# Side-chain choices in a minibinder against polynucleotide kinase

The target is polynucleotide kinase from Phyllobacteriaceae, possibly a single domain of it.

Target sequence: MSGWIGVDFDRTLAVYNGWKGYNHLGEPIMPMVDRIKRWLANGVEVRIFTARWCDVENRQTLQTLMHAWLAKLDIPPLKITNEKDFDTIEIWDDIAVGVEPNTGQCRMGPTGRPLW

Starting binder sequence: QEFMSKKSKEEREEERLDMLEQAREDFIDAVADFLEKAEKNGNGKFTEEEEKQIEKAYENYEKSYEEIEKELNQ

The predicted pose of the binder on its target:
């Protein structure tokens, strides 16, 4: 399989109850952890797709902490990014709205706002 | 002779996996130790020395993982 799946961290891969500093990572959400492990076992590249990566000054520290967090779960060091590229095939994110291709129609996602 | 050669190859693969597991544990422990020290110091930040030690453990873990990945893909 070619390309990579992006997985958001806070509220998607780890429990998030508010900002407690860049060095505080929440407890793992095991259904998502297990899903990542199945993807990796099937040769699919997975990357952490997170807004935390916007903090450029602290990227090296964040990467180290996230890789240790992943290592505790027996997951290898995944790439971390806040950008799509031409090889992005899926995004898993609690705030995403799914769209039906080429239609402008939403399939699923956060729904409490007007969809003008 | 073939039996001896096959056993040696399997032993090398097990040694590589053991080295990876040890490097993984060292990395996890290094980060855990520094997080505890940073909390005790009250600022929640790593010192320069702590960052160097974590970086060294991380590089060792990453290198071990890359070597195992190469062997398993052959």
């Amino acid at each position: 399989m070619s390309g990579w799946i992006g997985v958001d961290f806070d509220r998607t891969l780890a429990v998030y109850n508010g900002w407690k500093g860049y060095n505080h990572l929440g407890e793992p959400i095991m259904p998502m952890v297990d899903r990542i492990k199945r993807w990796l076992a099937n040769g699919v590249e997975v990357r952490i797709f997170t807004a935390r990566w916007c903090d450029v000054e602290n990227r090296q520290t964040l990467q180290t902490l996230m890789h240790a967090w992943l290592a505790k779960l027996d997951i290898p060091p995944l790439k971390i990014t806040n950008e799509k590229d031409f090889d992005t095939i899926e995004i898993w994110d609690d705030i995403a709205v799914g769209v039906e291709p080429n239609t402008g129609q939403c399939r699923m996602g956060p729904t409490g706002r007007p969809l003008w | 002779q073939e039996f001896m050669s096959k056993k040696s190859k399997e032993e090398r693969e097990e040694e590589r996996l053991d080295m990876l597991e040890q490097a993984r544990e060292d990395f996890i422990d290094a980060v855990a130790d520094f997080l505890e020290k940073a909390e005790k110091n009250g600022n929640g930040k790593f010192t320069e020395e702590e960052e160097k030690q974590i970086e060294k453990a991380y590089e060792n873990y990453e290198k071990s993982y890359e070597e195992i990945e190469k062997e398993l893909n052959q």

All structures and binding outcomes here are computed predictions, and none has been measured in an experiment.

## 1. F27Y and F46H

The starting binder is the first baseline. Its F27, in helix 1, lies against target T64, H67 and A68, while its loop residue F46 rests on target T61 and L65.

Predicted affinity decreases, and the candidate cannot be placed reliably on the target. Added polarity may suit these patches poorly, but either mutation could be responsible.

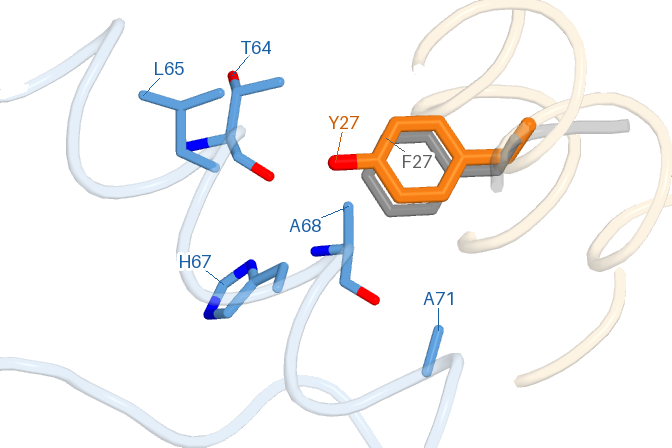
F27Y overlaid on the baseline pose, with the old side chain gray, the new one orange, and target T64, L65, H67, A68 and A71 blue. Each close-up shows one of several predicted models, with close polar atoms joined by dashes; some don't hold up in repeat predictions, and the text doesn't count them.

## 2. R24Y and L35I

In helix 1, binder R24 touches target A71, hydrogen-bonds to its backbone and forms a salt bridge with target D74. Binder L35 meets target L65.

The pair decreases predicted affinity, leaving the binding geometry uncertain. Tyrosine cannot replace the positive charge facing target D74, which is one possible cause.

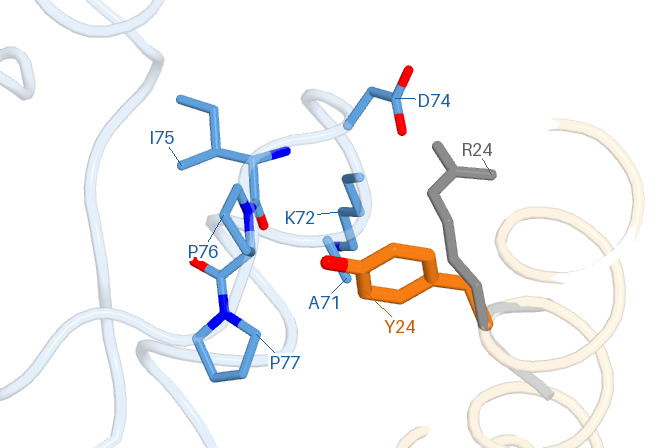
R24Y overlaid on the baseline pose, near target A71, K72 and D74.

## 3. F27S and F46N

Small polar residues replace binder F27, which covers target T64, H67 and A68, and binder F46, which covers target T61 and L65.

Predicted affinity falls, and no dependable arrangement of the complex emerges. Removing both rings probably sacrifices buried surface along the target helix.

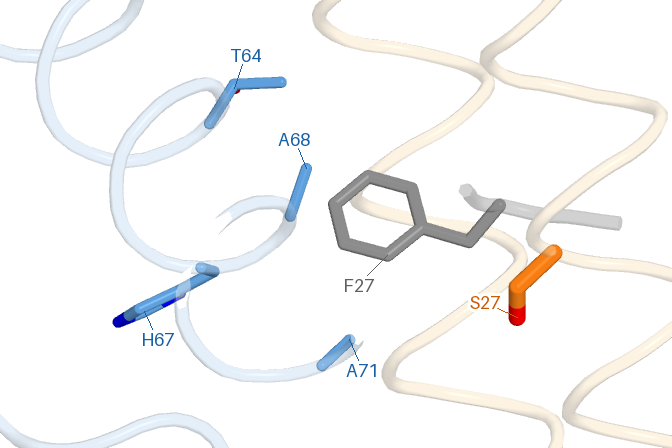
F27S overlaid on the baseline pose, facing target T64, H67, A68 and A71.

## 4. I54L and E62V

Both mutations lie in helix 2, where binder I54 touches target T64 and binder E62 has no lasting target contact.

Predicted affinity increases greatly, and this candidate becomes the baseline. Neither new side chain holds a steady contact with the target, although binder Y58 now leans on target T64. The contacts do not explain so large a gain.

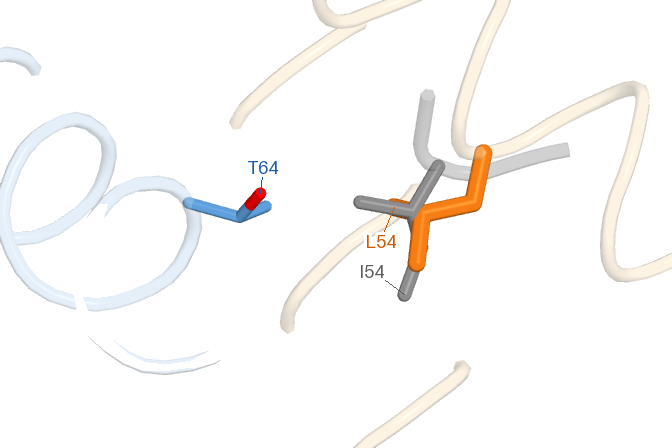
I54L beside target T64.

## 5. F27N and Y58V

In this baseline, binder F27 spans target T64, H67, A68 and A71. Binder Y58, in helix 2, hydrogen-bonds to target Q63 and H67 and lies against T64 and H67.

The result is a large decrease in predicted affinity. Binder N27 loses hold of the target, and V58 touches target T64, H67 and A68 without hydrogen bonds. The binder shifts, and its R24 and I28 leave target A71. Losing both the ring at 27 and the polar group at 58 plausibly unsettles the middle of the interface.

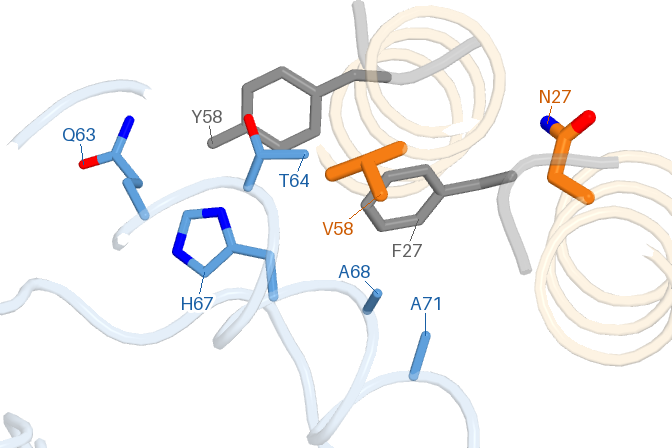
Y58V and F27N with target Q63, T64, H67, A68 and A71.

## 6. R24L and Y58W

Both original residues make hydrogen bonds: binder R24 to the backbone of target A71, and binder Y58 to target Q63 and H67.

Predicted affinity drops sharply, and the modelled placement is too uncertain to read contacts from. A leucine side chain cannot hydrogen-bond, and tryptophan trades the hydroxyl for bulk, so either may contribute.

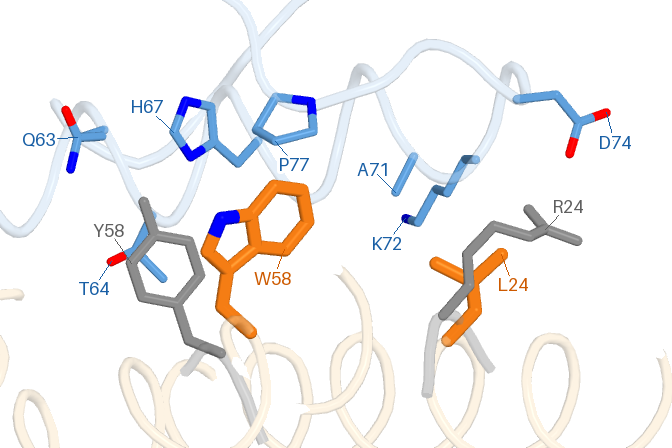
Y58W and R24L near target Q63, T64, H67, A71 and D74.

## 7. R24M and Y65M

Methionine replaces binder R24, which contacts target A71, and binder Y65, which lies in helix 2 against target P76 and P77.

This candidate shows a decrease in predicted affinity. The methionines reach the same target residues, but the hydrogen bond to A71 disappears. The cost may come from losing arginine's charged, polar tip, or from losing an aromatic face that suits proline rings.

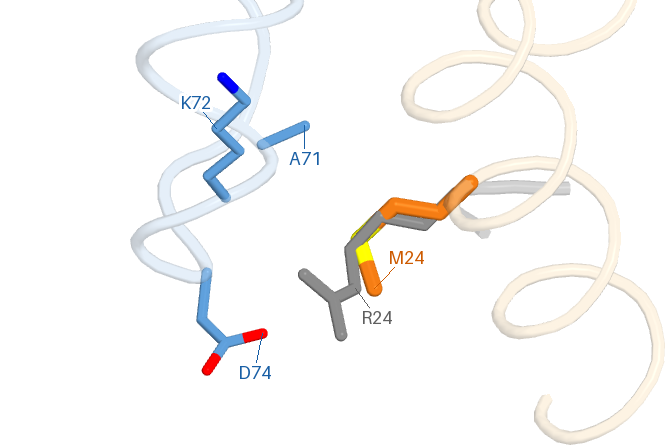
R24M beside target A71, K72 and D74.

## 8. E25R and E66A

Binder E25, in helix 1, and E66, in helix 2, make no persistent contact with the target.

Predicted affinity is essentially unchanged, and the baseline stays. The replacements also remain off the interface, suggesting that charge at these positions matters little.

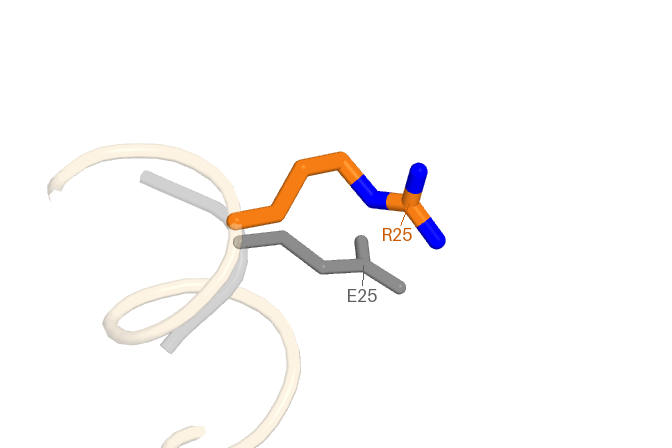
E25R, with no target residue near enough to draw.

## 9. A57L

Binder A57, in helix 2, does not consistently reach the target.

With leucine here, predicted affinity stays about level, and the mutation is not kept. L57 only grazes target T64. Contacts appear with target Y22, N23 and D74, while hydrogen bonds to target A71 and H67 vanish, so gains and losses may cancel.

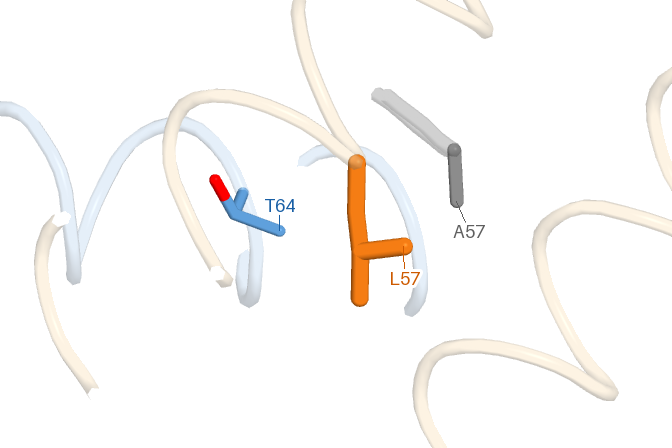
A57L near target T64, with the old binder overlaid on the new pose.

## 10. I28L and Y61N

Binder I28, in helix 1, sits against target A71 and K72. From helix 2, binder Y61 meets target A71 and P77.

A steep decrease in predicted affinity follows, with no trustworthy bound arrangement. Shrinking tyrosine to asparagine probably removes useful packing, although the altered branching at 28 could also matter.

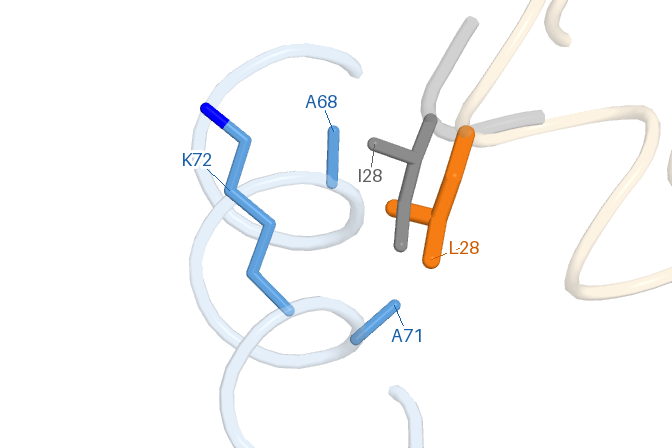
I28L facing target A68, A71 and K72.

## 11. Y58D

Aspartate replaces binder Y58, which hydrogen-bonds to target Q63 and H67 and rests against T64 and H67.

Predicted affinity increases, making this the new baseline. D58 keeps the same partners. Binder L54 gains a backbone hydrogen bond with target T64, binder V62 reaches target P77, and binder R24 trades its hydrogen bond to target A71 for contact with D74.

Position 58 evidently needs no ring. A compact carboxylate may satisfy the target's glutamine and histidine while letting helix 2 settle closer.

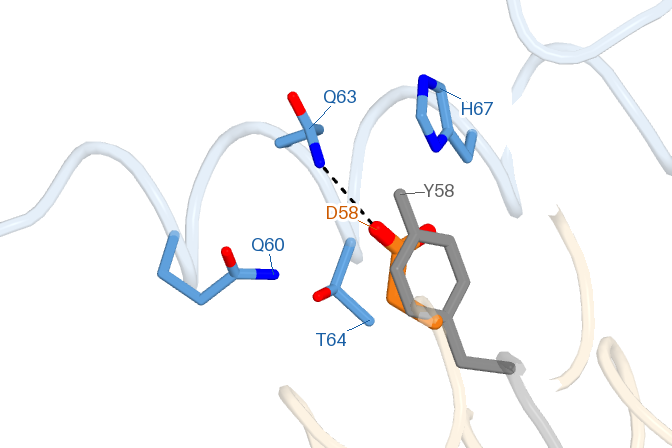
Y58D among target Q60, Q63, T64 and H67.

## 12. F27H

Binder F27, lying across target T64, H67 and A68, now changes on its own.

There is little change in predicted affinity, and phenylalanine stays in the baseline. H27 still touches target H67 and A68, and hydrogen-bonds to the backbone of T64. A similarly sized ring seems sufficient even when polar, so polarity at 27 is by itself a weak explanation for candidate 1.

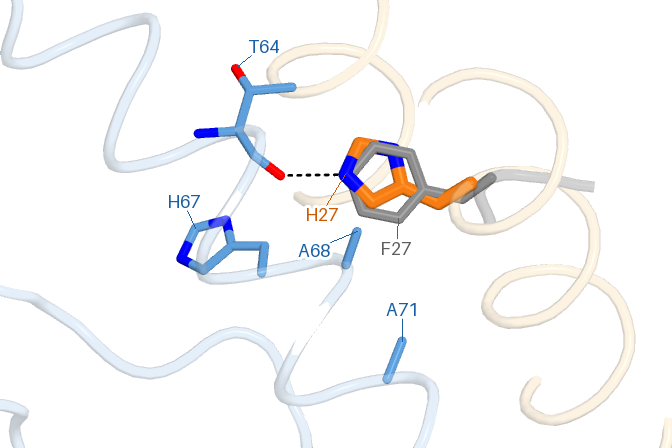
F27H against target T64, H67, A68 and A71.

## 13. Y65D

The ring of binder Y65 rests on P76 and P77 in a target loop.

Aspartate here decreases predicted affinity. D65 makes no sustained target contact, probably because a short, charged side chain cannot cover nonpolar prolines. The same substitution thus has opposite effects at 58 and 65, which face different chemistry.

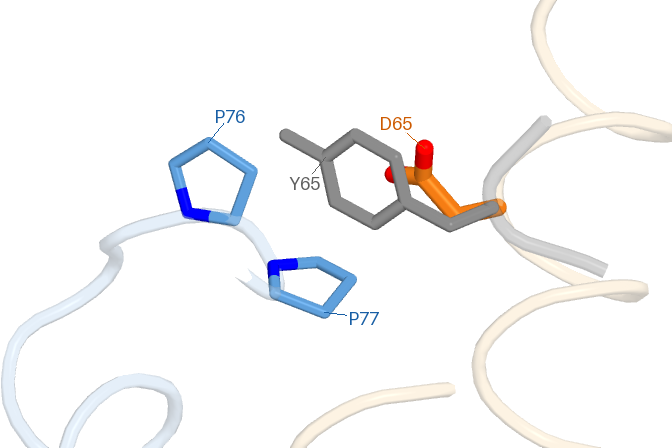
Y65D beside target P76 and P77.

## 14. L35I and K45P

Binder L35 contacts target L65, while binder K45, in the loop, only brushes target Y22.

Together the mutations increase predicted affinity, and both enter the baseline. I35 still meets target L65, and P45 skims target Y22 and N23. Binder N43 now touches target H24, and binder D58 adds a hydrogen bond to target Q60. Binder V31 loses target A68, and L54 loses its backbone hydrogen bond with target T64.

Proline may stiffen the loop in a useful shape. L35I also appears in candidate 2, but never alone, so the credit cannot be divided.

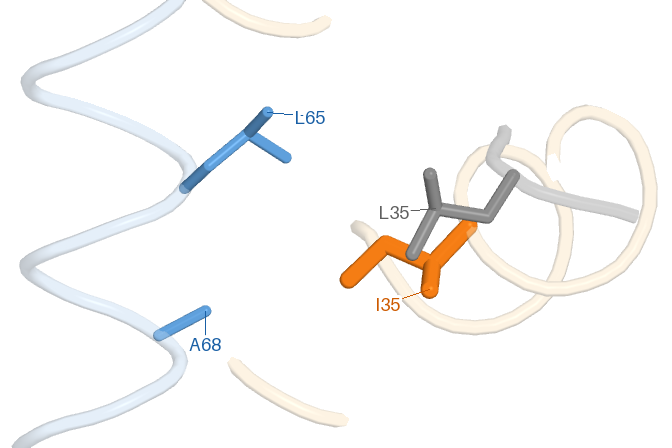
L35I near target L65 and A68.

## 15. F34V and E55A

Binder F34, in helix 1, has no regular target partner. Binder E55, in helix 2, touches target Q60.

Predicted affinity holds roughly steady, and the baseline is retained. V34 stays off the target and A55 still meets target Q60, suggesting that this contact needs no carboxylate. Elsewhere, interactions with target A68 and T64 return, while some with L65, H24 and N23 lapse.

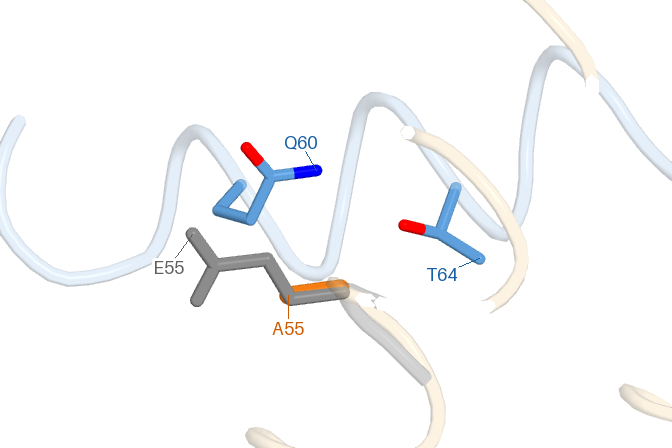
E55A near target Q60 and T64.

## 16. F46M and E55K

Binder F46 nestles among target N23, T61 and L65, and binder E55 lies against target Q60.

Predicted affinity decreases. K55 preserves the contact with target Q60, but M46 only brushes target N23 and T61 and misses L65. Lost aromatic packing is the likelier cause, though the charge reversal cannot be excluded.

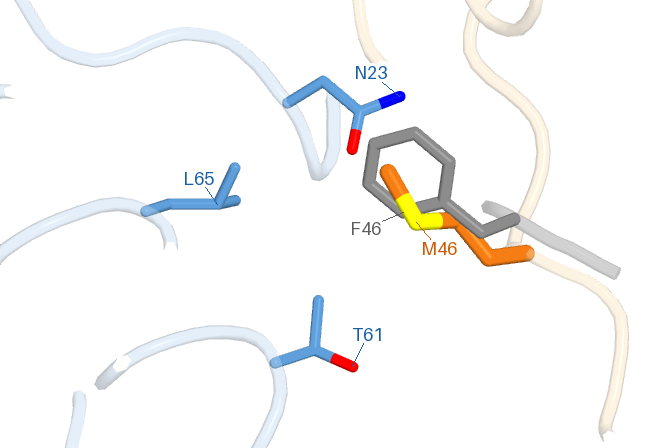
F46M with target N23, T61 and L65.

## What the predictions favor

Candidate 14 is the best design overall. It carries L35I, K45P, I54L, Y58D and E62V, with a confidently modelled interface and far higher predicted affinity than the start.

Final binder sequence: QEFMSKKSKEEREEERLDMLEQAREDFIDAVADFIEKAEKNGNGPFTEEEEKQLEKADENYVKSYEEIEKELNQ

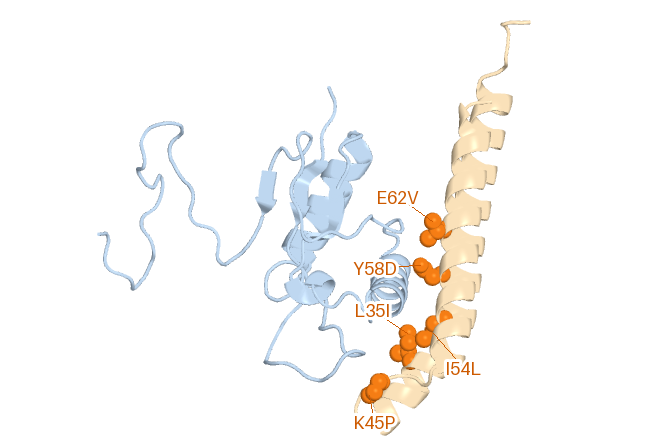
The final complex, with the target pale blue, the binder pale orange and the mutated side chains as orange spheres.

The predictions favor broad packing along the target helix from Q60 to K72. Binder position 27 suits a ring, phenylalanine or histidine, against target H67 and A68. Phenylalanine at binder 46 covers target N23, T61 and L65, while binder I28 meets target A71 and K72, and binder R24 forms a salt bridge with target D74. Support for these last three choices comes only from paired mutations.

On binder helix 2, the clearest preferences are aspartate at 58, hydrogen-bonding to target Q60, Q63 and H67, and tyrosine over aspartate at 65, against target P76 and P77. Binder Y61 and V62 add nonpolar cover for P77. Within the binder, L54 with V62 and I35 with P45 are favored as pairs, whereas positions 25, 34, 57 and 66 tolerate the changes tried.

The predictions argue against putting small polar residues in place of the rings at binder 27, 46, 61 and 65, exchanging R24 for an uncharged residue, or placing a largely hydrophobic side chain such as valine or tryptophan at 58.